The target is a helix-turn-helix transcriptional regulator from Bacillota: MIRYKFEILKELKKRGYSAYALRTKKVFGERTLTDLRHGKPVLSDKNLSILCRLLDMQPGDLLEYVPDPETDQTAERLNSD

The starting antibody Fv, numbered sequentially along each chain, is: VH: EVKLVESEGGLVQPGSSMKFSCTASGFTISDYNMAWVRQVPGKGLEWVANIYIDEGDTDYLDSLKSRFIISRDNAKNILYLQMSSLKSEDTATYYCAREGHGFAFEYWGQGTTLTVSS VL: DIVMTQSQKFMSTSVGDRVSVTCKASQNVEQLVAWYQQKPGQSPKALIYSASNRYSGVPDRFTGSGSGTDFTLTINNVQSEDLAYFCQQGLTPSLTFGGGTKLEIK

Predicted complex (target, then binder):
Amino acid sequence: MIRYKFEILKELKKRGYSAYALRTKKVFGERTLTDLRHGKPVLSDKNLSILCRLLDMQPGDLLEYVPDPETDQTAERLNSD
Amino acid sequence: EVKLVESEGGLVQPGSSMKFSCTASGFTISDYNMAWVRQVPGKGLEWVANIYIDEGDTDYLDSLKSRFIISRDNAKNILYLQMSSLKSEDTATYYCAREGHGFAFEYWGQGTTLTVSS
Amino acid sequence: DIVMTQSQKFMSTSVGDRVSVTCKASQNVEQLVAWYQQKPGQSPKALIYSASNRYSGVPDRFTGSGSGTDFTLTINNVQSEDLAYFCQQGLTPSLTFGGGTKLEIK
């Protein structure tokens, strides 16, 4: 599955972007803020672009692929000679 | 290169209407919060209105809310300020601005002057 | 609305000096204060965002500090082109600017 490498809202807050400020400045909708708070990946090109811009990061700096047990076993079988 | 260019200013009488445009280049206008900010000569800056990334929501300085409308044309990459029932106190240089890091205005146009005089 | 107060409207200084421009918010604005420079006949230029972060291309002689309600822009090695400085809070939709501080260079 795709997961964040770190707590997005915590990192945004270090850069001066409190959840309150993000809401009042209408950076994200309430659904997106809720998803970020719960660590749910926000993967639309719009919202991901906003995250990358505010954090000054590339998508690969925010996100990682973590194979689950079934997906990991399937991917290894496909990538073996 | 990011660039903002306001339309030509003017001299109008009280009660008139006027519309400023701001042509953006080097970025997509709908990807950023955009604003109009005005300045009376020799005085400070006054925020006029914002238009937000999401669905074009807007906010206005309370005293201007009934008379000023911010809007955008995403296909043309143009920001607008429609001003009606103009008063002498609206005399100012108007700047188009792009909101950036820290909700500061990183990019500004050159400014365009409105004079409201009888 | 949040009022941003720059109590010093004018400051006399000389090239090479160090000056501090202050800004006080009427309520807590977290770290969301920006600083701008404006030269006569020109649009504002952003220097600092989020109280202490310089925009790309801004000389390191400009330093921002503060949080909450009290903010300072420190200008080291004042140049002949340093004229007017404004603070701005970015916390609320109703953005507000300080009244400005003009440097008079001697």

Every structure and binding outcome here is a computer model's prediction rather than a measurement.

The first variant, heavy p.Ile53Gly + p.His101Asn with light p.Leu32Ala + p.Pro93Arg, comes out far behind the starting sequence in the prediction. Originally, heavy Ile53 rests on target Lys46 and Ile50, heavy His101 hydrogen-bonds to the target Arg53 backbone, and light Pro93 lies against target Thr24. The variant cannot be placed reliably, so lost packing is only a plausible explanation.

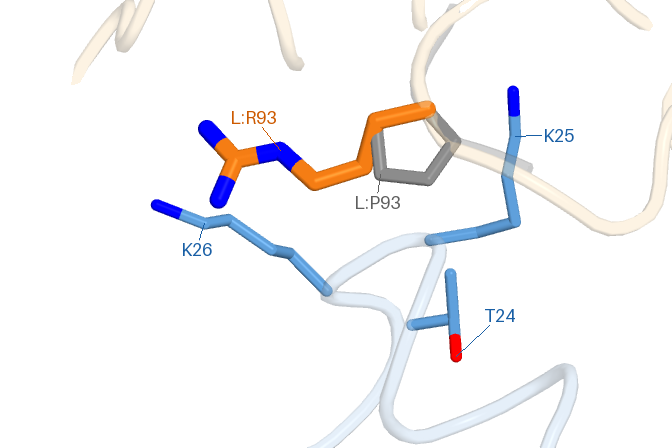
Light p.Pro93Arg near target Thr24, Lys25 and Lys26, with the old side chain gray, the new one orange and target residues blue. These views use one predicted model apiece and draw its polar contacts as dashes; the text counts only contacts that most of the models share.

Heavy p.Tyr32Phe + p.Asp57Ala + p.Thr58Val with light p.Glu30Arg comes out behind in the prediction. Heavy positions 32 and 57 still touch target Arg53 and Lys26, respectively. Light Arg30, however, gives up the glutamate's hydrogen bond to target Ser18, and light Leu91 slips off target Ala21. Either loss could contribute.

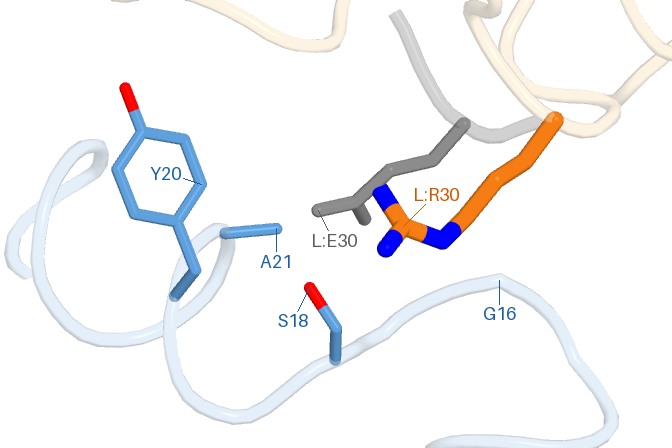
Light p.Glu30Arg beside target Gly16, Ser18, Tyr20 and Ala21.

With heavy p.Tyr52Arg + p.Asp54Arg + p.Asp59Asn + p.Phe103Leu, the prediction puts the design far behind. No dependable pose emerges. The swaps remove the acid paired with target Lys26, shrink the ring lying on target Tyr17, Ala21, Lys25 and Val27, and add two arginines near target lysines. Both charge and fit probably suffer.

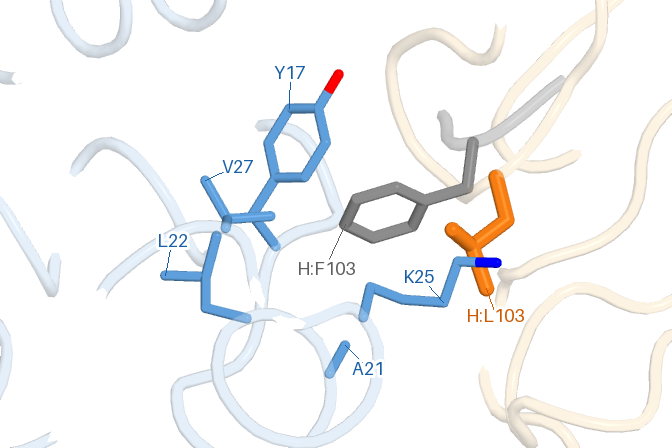
Heavy p.Phe103Leu, laid onto the earlier pose, with target Tyr17, Ala21, Leu22, Lys25 and Val27.

Heavy p.Thr58Glu comes out level in the prediction and is not kept. The threonine only grazes target Lys26, and the glutamate makes no lasting contact. An acid near a lysine apparently gains nothing unless it can reach it.

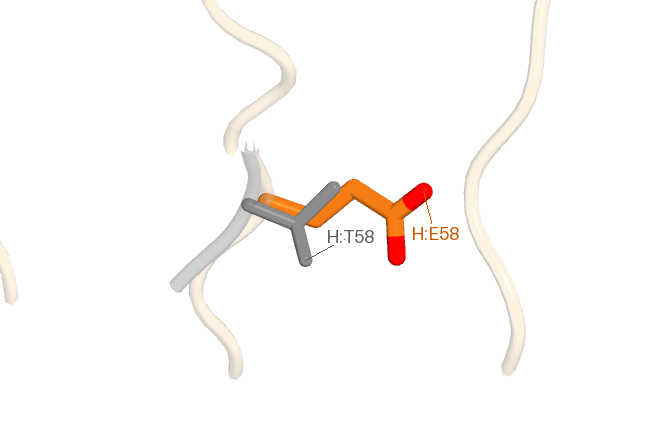
Heavy p.Thr58Glu, with no target residue close enough to draw.

Heavy p.Asp57Asn with light p.Leu95Asp comes out ahead in the prediction and becomes the parent sequence. Heavy Asn57 sits against target Lys26 as the aspartate did. In CDR-L3, a leucine that hardly reaches target Lys25 gives way to an aspartate that forms a salt bridge with it. That bridge is the likelier source of the gain, though the swaps are not tested separately.

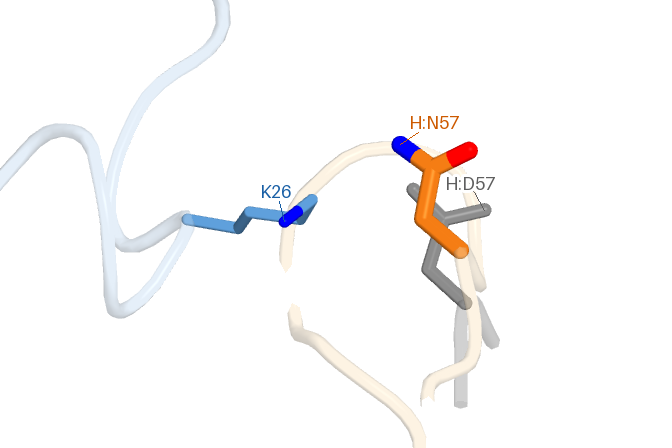
Heavy p.Asp57Asn next to target Lys26.

The single swap heavy p.Phe103Tyr falls far behind the parent sequence in the prediction. This CDR-H3 ring still contacts target Tyr17, Ala21, Lys25 and Val27, and even adds a hydrogen bond to the target Leu22 backbone, so the contacts alone do not explain the drop. Perhaps the hydroxyl crowds a snug site, or costs more to strip of water than its bond repays.

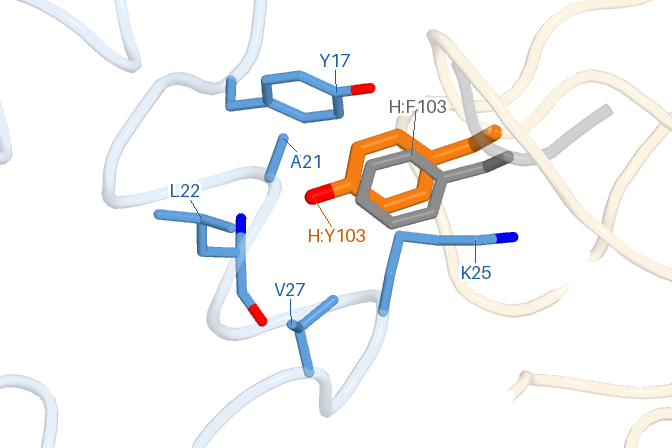
Heavy p.Phe103Tyr among target Tyr17, Ala21, Leu22, Lys25 and Val27.

Heavy p.Asp54Ile comes out ahead in the prediction and joins the parent sequence. In the previous parent, this CDR-H2 aspartate touches target Lys26 and shares a backbone hydrogen bond with it. Isoleucine loses the bond but packs against both Lys26 and Phe28 of the target loop. A nonpolar side chain seems better suited to the lysine's hydrocarbon stem and the neighboring ring.

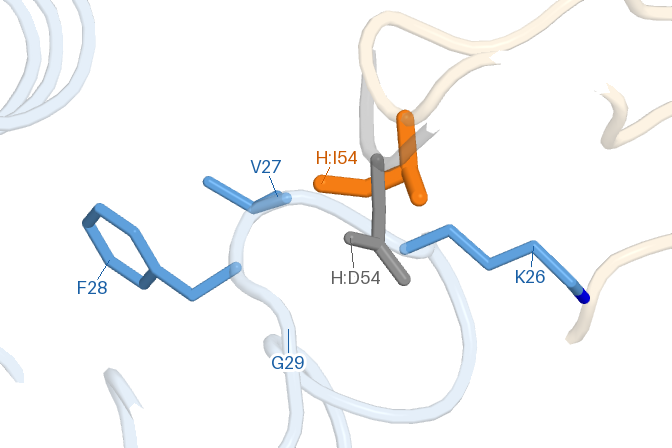
Heavy p.Asp54Ile against target Lys26, Val27, Phe28 and Gly29.

The prediction places light p.Gly90Arg + p.Leu91Phe behind the parent sequence. Light Arg90 brings a positive charge up against target Lys25, where glycine had hardly any contact. Light Phe91 keeps target Tyr20 but loses the leucine's contact with Ala21 and its backbone bond to Thr24. The salt bridge from heavy Glu99 to target Lys25 also breaks, suggesting that the disturbance crosses between chains.

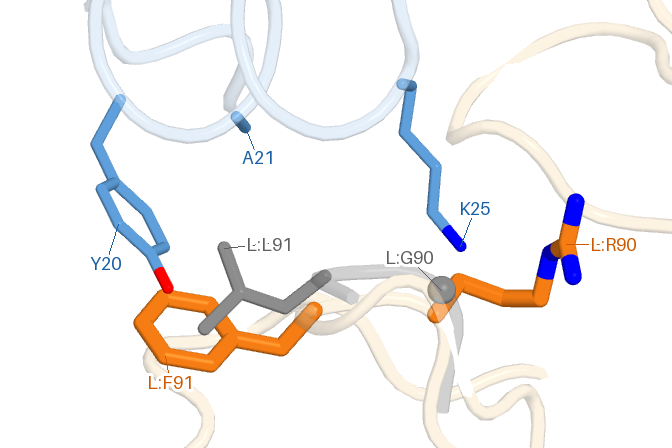
Light p.Gly90Arg + p.Leu91Phe with target Tyr20, Ala21 and Lys25.

Heavy p.Ile53Leu + p.Glu99Tyr with light p.Gln31Val + p.Tyr55Phe comes out ahead in the prediction, and all four swaps enter the parent sequence. Heavy Leu53 preserves the packing on target Lys46 and Ile50 and the backbone bond to Lys46. Heavy Tyr99 replaces a salt bridge to target Lys25 with a hydrogen bond, perhaps affordable because light Asp95 already pairs with that lysine. Light Val31 gains contact with target Gly16, while light position 55 stays out of contact. No one swap can be credited.

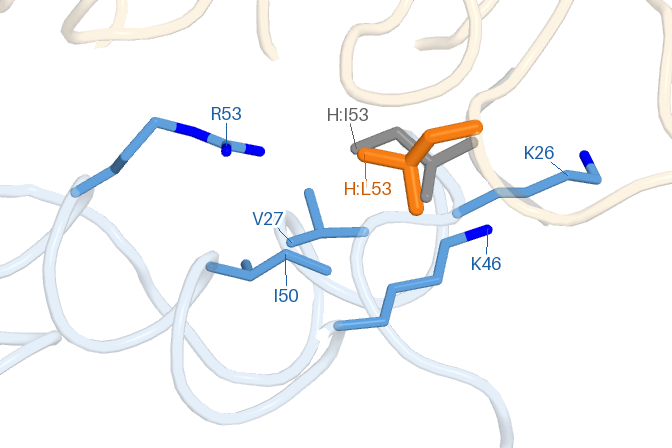
Heavy p.Ile53Leu near target Lys26, Val27, Lys46, Ile50 and Arg53.

Heavy p.Ser30Asn + p.Tyr32Met with light p.Leu32Phe + p.Gly90Lys lands far behind in the prediction. Heavy Met32 abandons the tyrosine's contact with target Arg53, and light Lys90 again sets a positive charge beside target Lys25. Light Phe32 now covers target Gly16 and Ser18, but the hydrogen bonds from light Glu30 to target Ser18 and heavy Tyr99 to target Lys25 disappear. These losses probably outweigh the added packing.

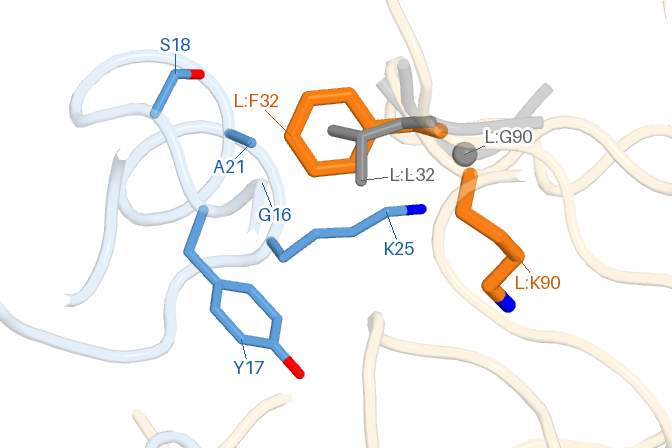
Light p.Leu32Phe + p.Gly90Lys with target Gly16, Tyr17, Ser18, Ala21 and Lys25.

For heavy p.Asn50Ser + p.Phe103Gly with light p.Leu32Thr + p.Ser50Arg, the prediction is far behind the parent sequence. Light Arg50 reaches much further than the serine, lying along target Arg15, Gly16 and Tyr17 and hydrogen-bonding to the Arg15 backbone and to Tyr17. But heavy Gly103 leaves the ring's site empty, and heavy Tyr99 loses its bond to target Lys25. New contacts at the rim apparently cannot make up for a hollow center.

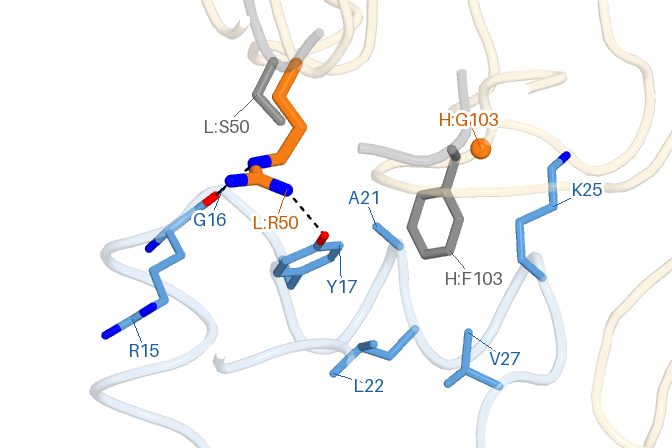
Heavy p.Phe103Gly and light p.Ser50Arg with target Arg15, Gly16, Tyr17, Ala21, Lys25 and Val27.

Heavy p.Leu53Trp with light p.Asp95Glu comes out behind in the prediction. Light Glu95 keeps the salt bridge to target Lys25. Heavy Trp53 still lies on target Lys46 and Ile50, but now hydrogen-bonds to the backbone of target Lys26 and Val27 instead of Lys46. Heavy Asp31 switches from target Arg53 to Lys46, while heavy Asp59 and Tyr99 lose their bonds to target Lys26 and Lys25. The bulky indole may be displacing its neighbors.

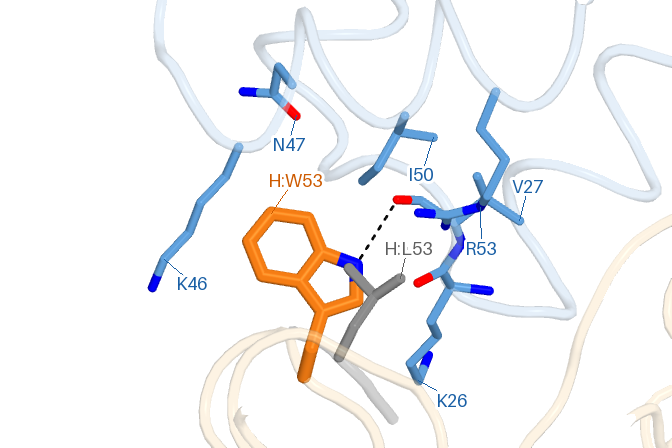
Heavy p.Leu53Trp with target Lys26, Val27, Lys46, Ile50 and Arg53.

Light p.Val31Ile draws level in the prediction, so valine stays. Both side chains rest on target Gly16, and small packing gains and losses elsewhere seem to cancel. This edge of the site tolerates the extra carbon without rewarding it.

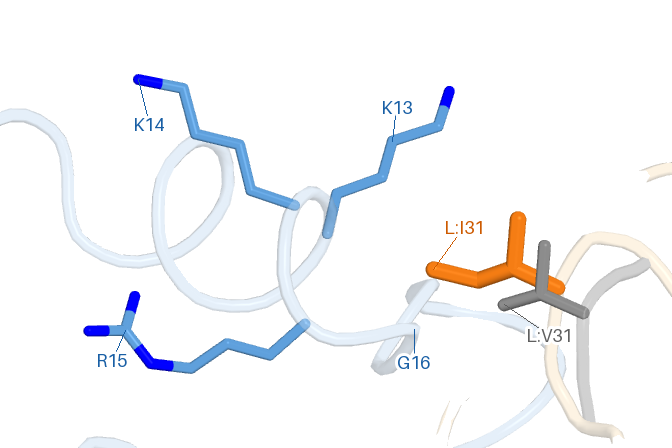
Light p.Val31Ile beside target Lys13, Lys14, Arg15 and Gly16.

Heavy p.Asp31Leu + p.Tyr52Glu + p.Gly102Asp with light p.Leu91Glu comes out far behind in the prediction. The pose shifts, with heavy Asp102 bonding to target Gly16 and Ser18 instead of Tyr17, and light Glu91 bonding to target Tyr20. Meanwhile heavy Glu52 scarcely reaches target Lys25 and Lys26, which the tyrosine covered, heavy Asn33 loses the target Lys25 backbone, and heavy Leu53 leaves target Lys46. Even on a basic surface, added acids seem a poor trade for close packing.

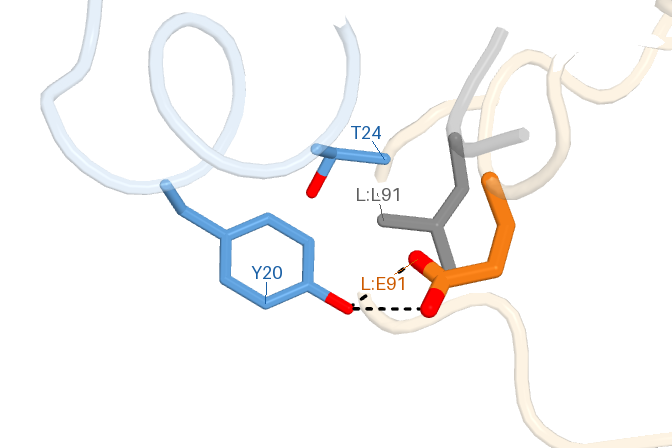
Light p.Leu91Glu near target Tyr20 and Thr24, with the old binder laid onto the new pose.

The prediction leaves heavy p.Asn33His + p.Tyr99Trp + p.Phe103Ile with light p.Gly90Asp far behind. Heavy His33 and Trp99 touch target Val27 but give up their predecessors' hydrogen bonds to target Lys25. Heavy Ile103 misses target Ala21 and Val27, covering less than the ring did. Light Asp90 forms no salt bridge with target Lys25. Variants with either charge at light position 90 have now trailed, so glycine's small size may matter, though other swaps cloud each case.

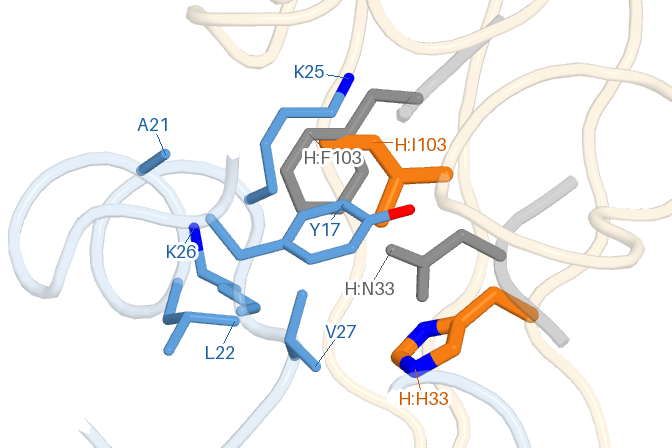
Heavy p.Asn33His + p.Phe103Ile with target Tyr17, Ala21, Lys25, Lys26 and Val27.

Heavy p.Glu106Gln comes out even with the parent sequence in the prediction and is not adopted. Neither side chain at this CDR-H3 position holds a contact with the target, which probably explains why removing the charge matters so little.

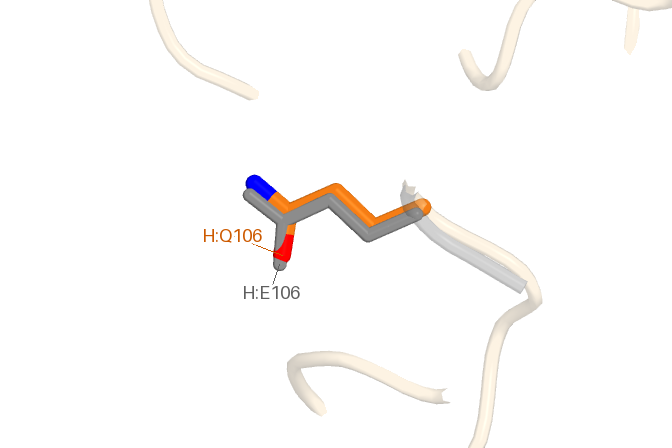
Heavy p.Glu106Gln, with no target residue within drawing range.

Heavy p.Tyr99Asp + p.Phe103Tyr with light p.Leu91Gln + p.Thr92Asn ends up far behind in the prediction. The short heavy Asp99 fails to engage target Lys25 as the tyrosine did. Light Gln91 loses target Ala21, while light Asn92 keeps its backbone bond to target Lys25 and adds contact with Tyr20. Heavy Tyr103 retains the ring's contacts, but this swap was costly alone and may account for much of the drop.

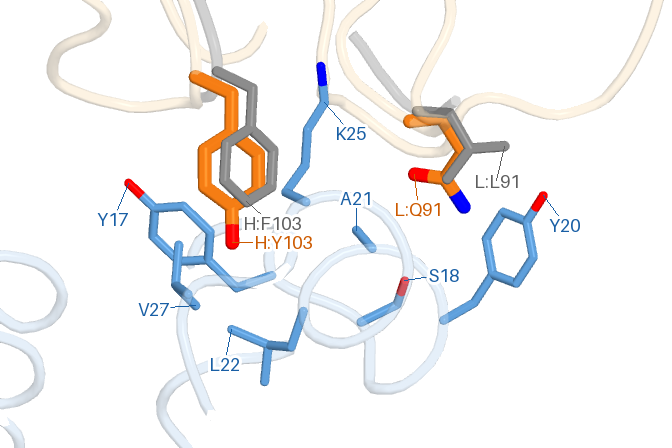
Heavy p.Phe103Tyr and light p.Leu91Gln with target Tyr17, Tyr20, Ala21, Lys25 and Val27.

The best design overall carries heavy p.Ile53Leu + p.Asp54Ile + p.Asp57Asn + p.Glu99Tyr with light p.Gln31Val + p.Tyr55Phe + p.Leu95Asp. It comes out far ahead of the starting sequence in the prediction, with a confidently modelled interface.

Its sequence is: VH: EVKLVESEGGLVQPGSSMKFSCTASGFTISDYNMAWVRQVPGKGLEWVANIYLIEGNTDYLDSLKSRFIISRDNAKNILYLQMSSLKSEDTATYYCARYGHGFAFEYWGQGTTLTVSS VL: DIVMTQSQKFMSTSVGDRVSVTCKASQNVEVLVAWYQQKPGQSPKALIYSASNRFSGVPDRFTGSGSGTDFTLTINNVQSEDLAYFCQQGLTPSDTFGGGTKLEIK

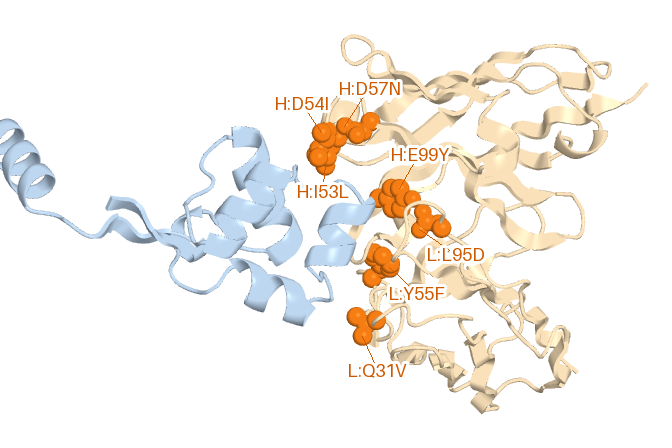
The final complex, with the target pale blue, the binder pale orange and side chains that differ from the start as orange spheres.

Against this target, the predictions favor a nonpolar center with well-placed partners for two lysines. Heavy position 103 wants phenylalanine against target Tyr17, Ala21, Lys25 and Val27; every replacement tried belongs to a variant far behind, and an added hydroxyl is enough to cause that. Target Lys25 is best met by an acid at light 95, with hydrogen bonds from heavy Tyr99, heavy Asn33 and the light Thr92 backbone. Target Lys26 takes a salt bridge from heavy Asp59 and packing from heavy Tyr52.

Around these, the predictions favor medium-sized aliphatic side chains: heavy Ile54 on target Lys26 and Phe28, which is the one gain isolated to a single swap, heavy Leu53 on target Lys46 and Ile50, and light Leu91 on target Tyr20 and Ala21. The edges are held by heavy Tyr32 on target Arg53, light Glu30 on target Ser18 and light Val31 on target Gly16. On the less certain evidence of combined swaps, the things to avoid are positive charge near target Lys25 and Lys26, replacing light Gly90, a bulky ring at heavy 53, and extra polar contacts that come at the expense of central packing.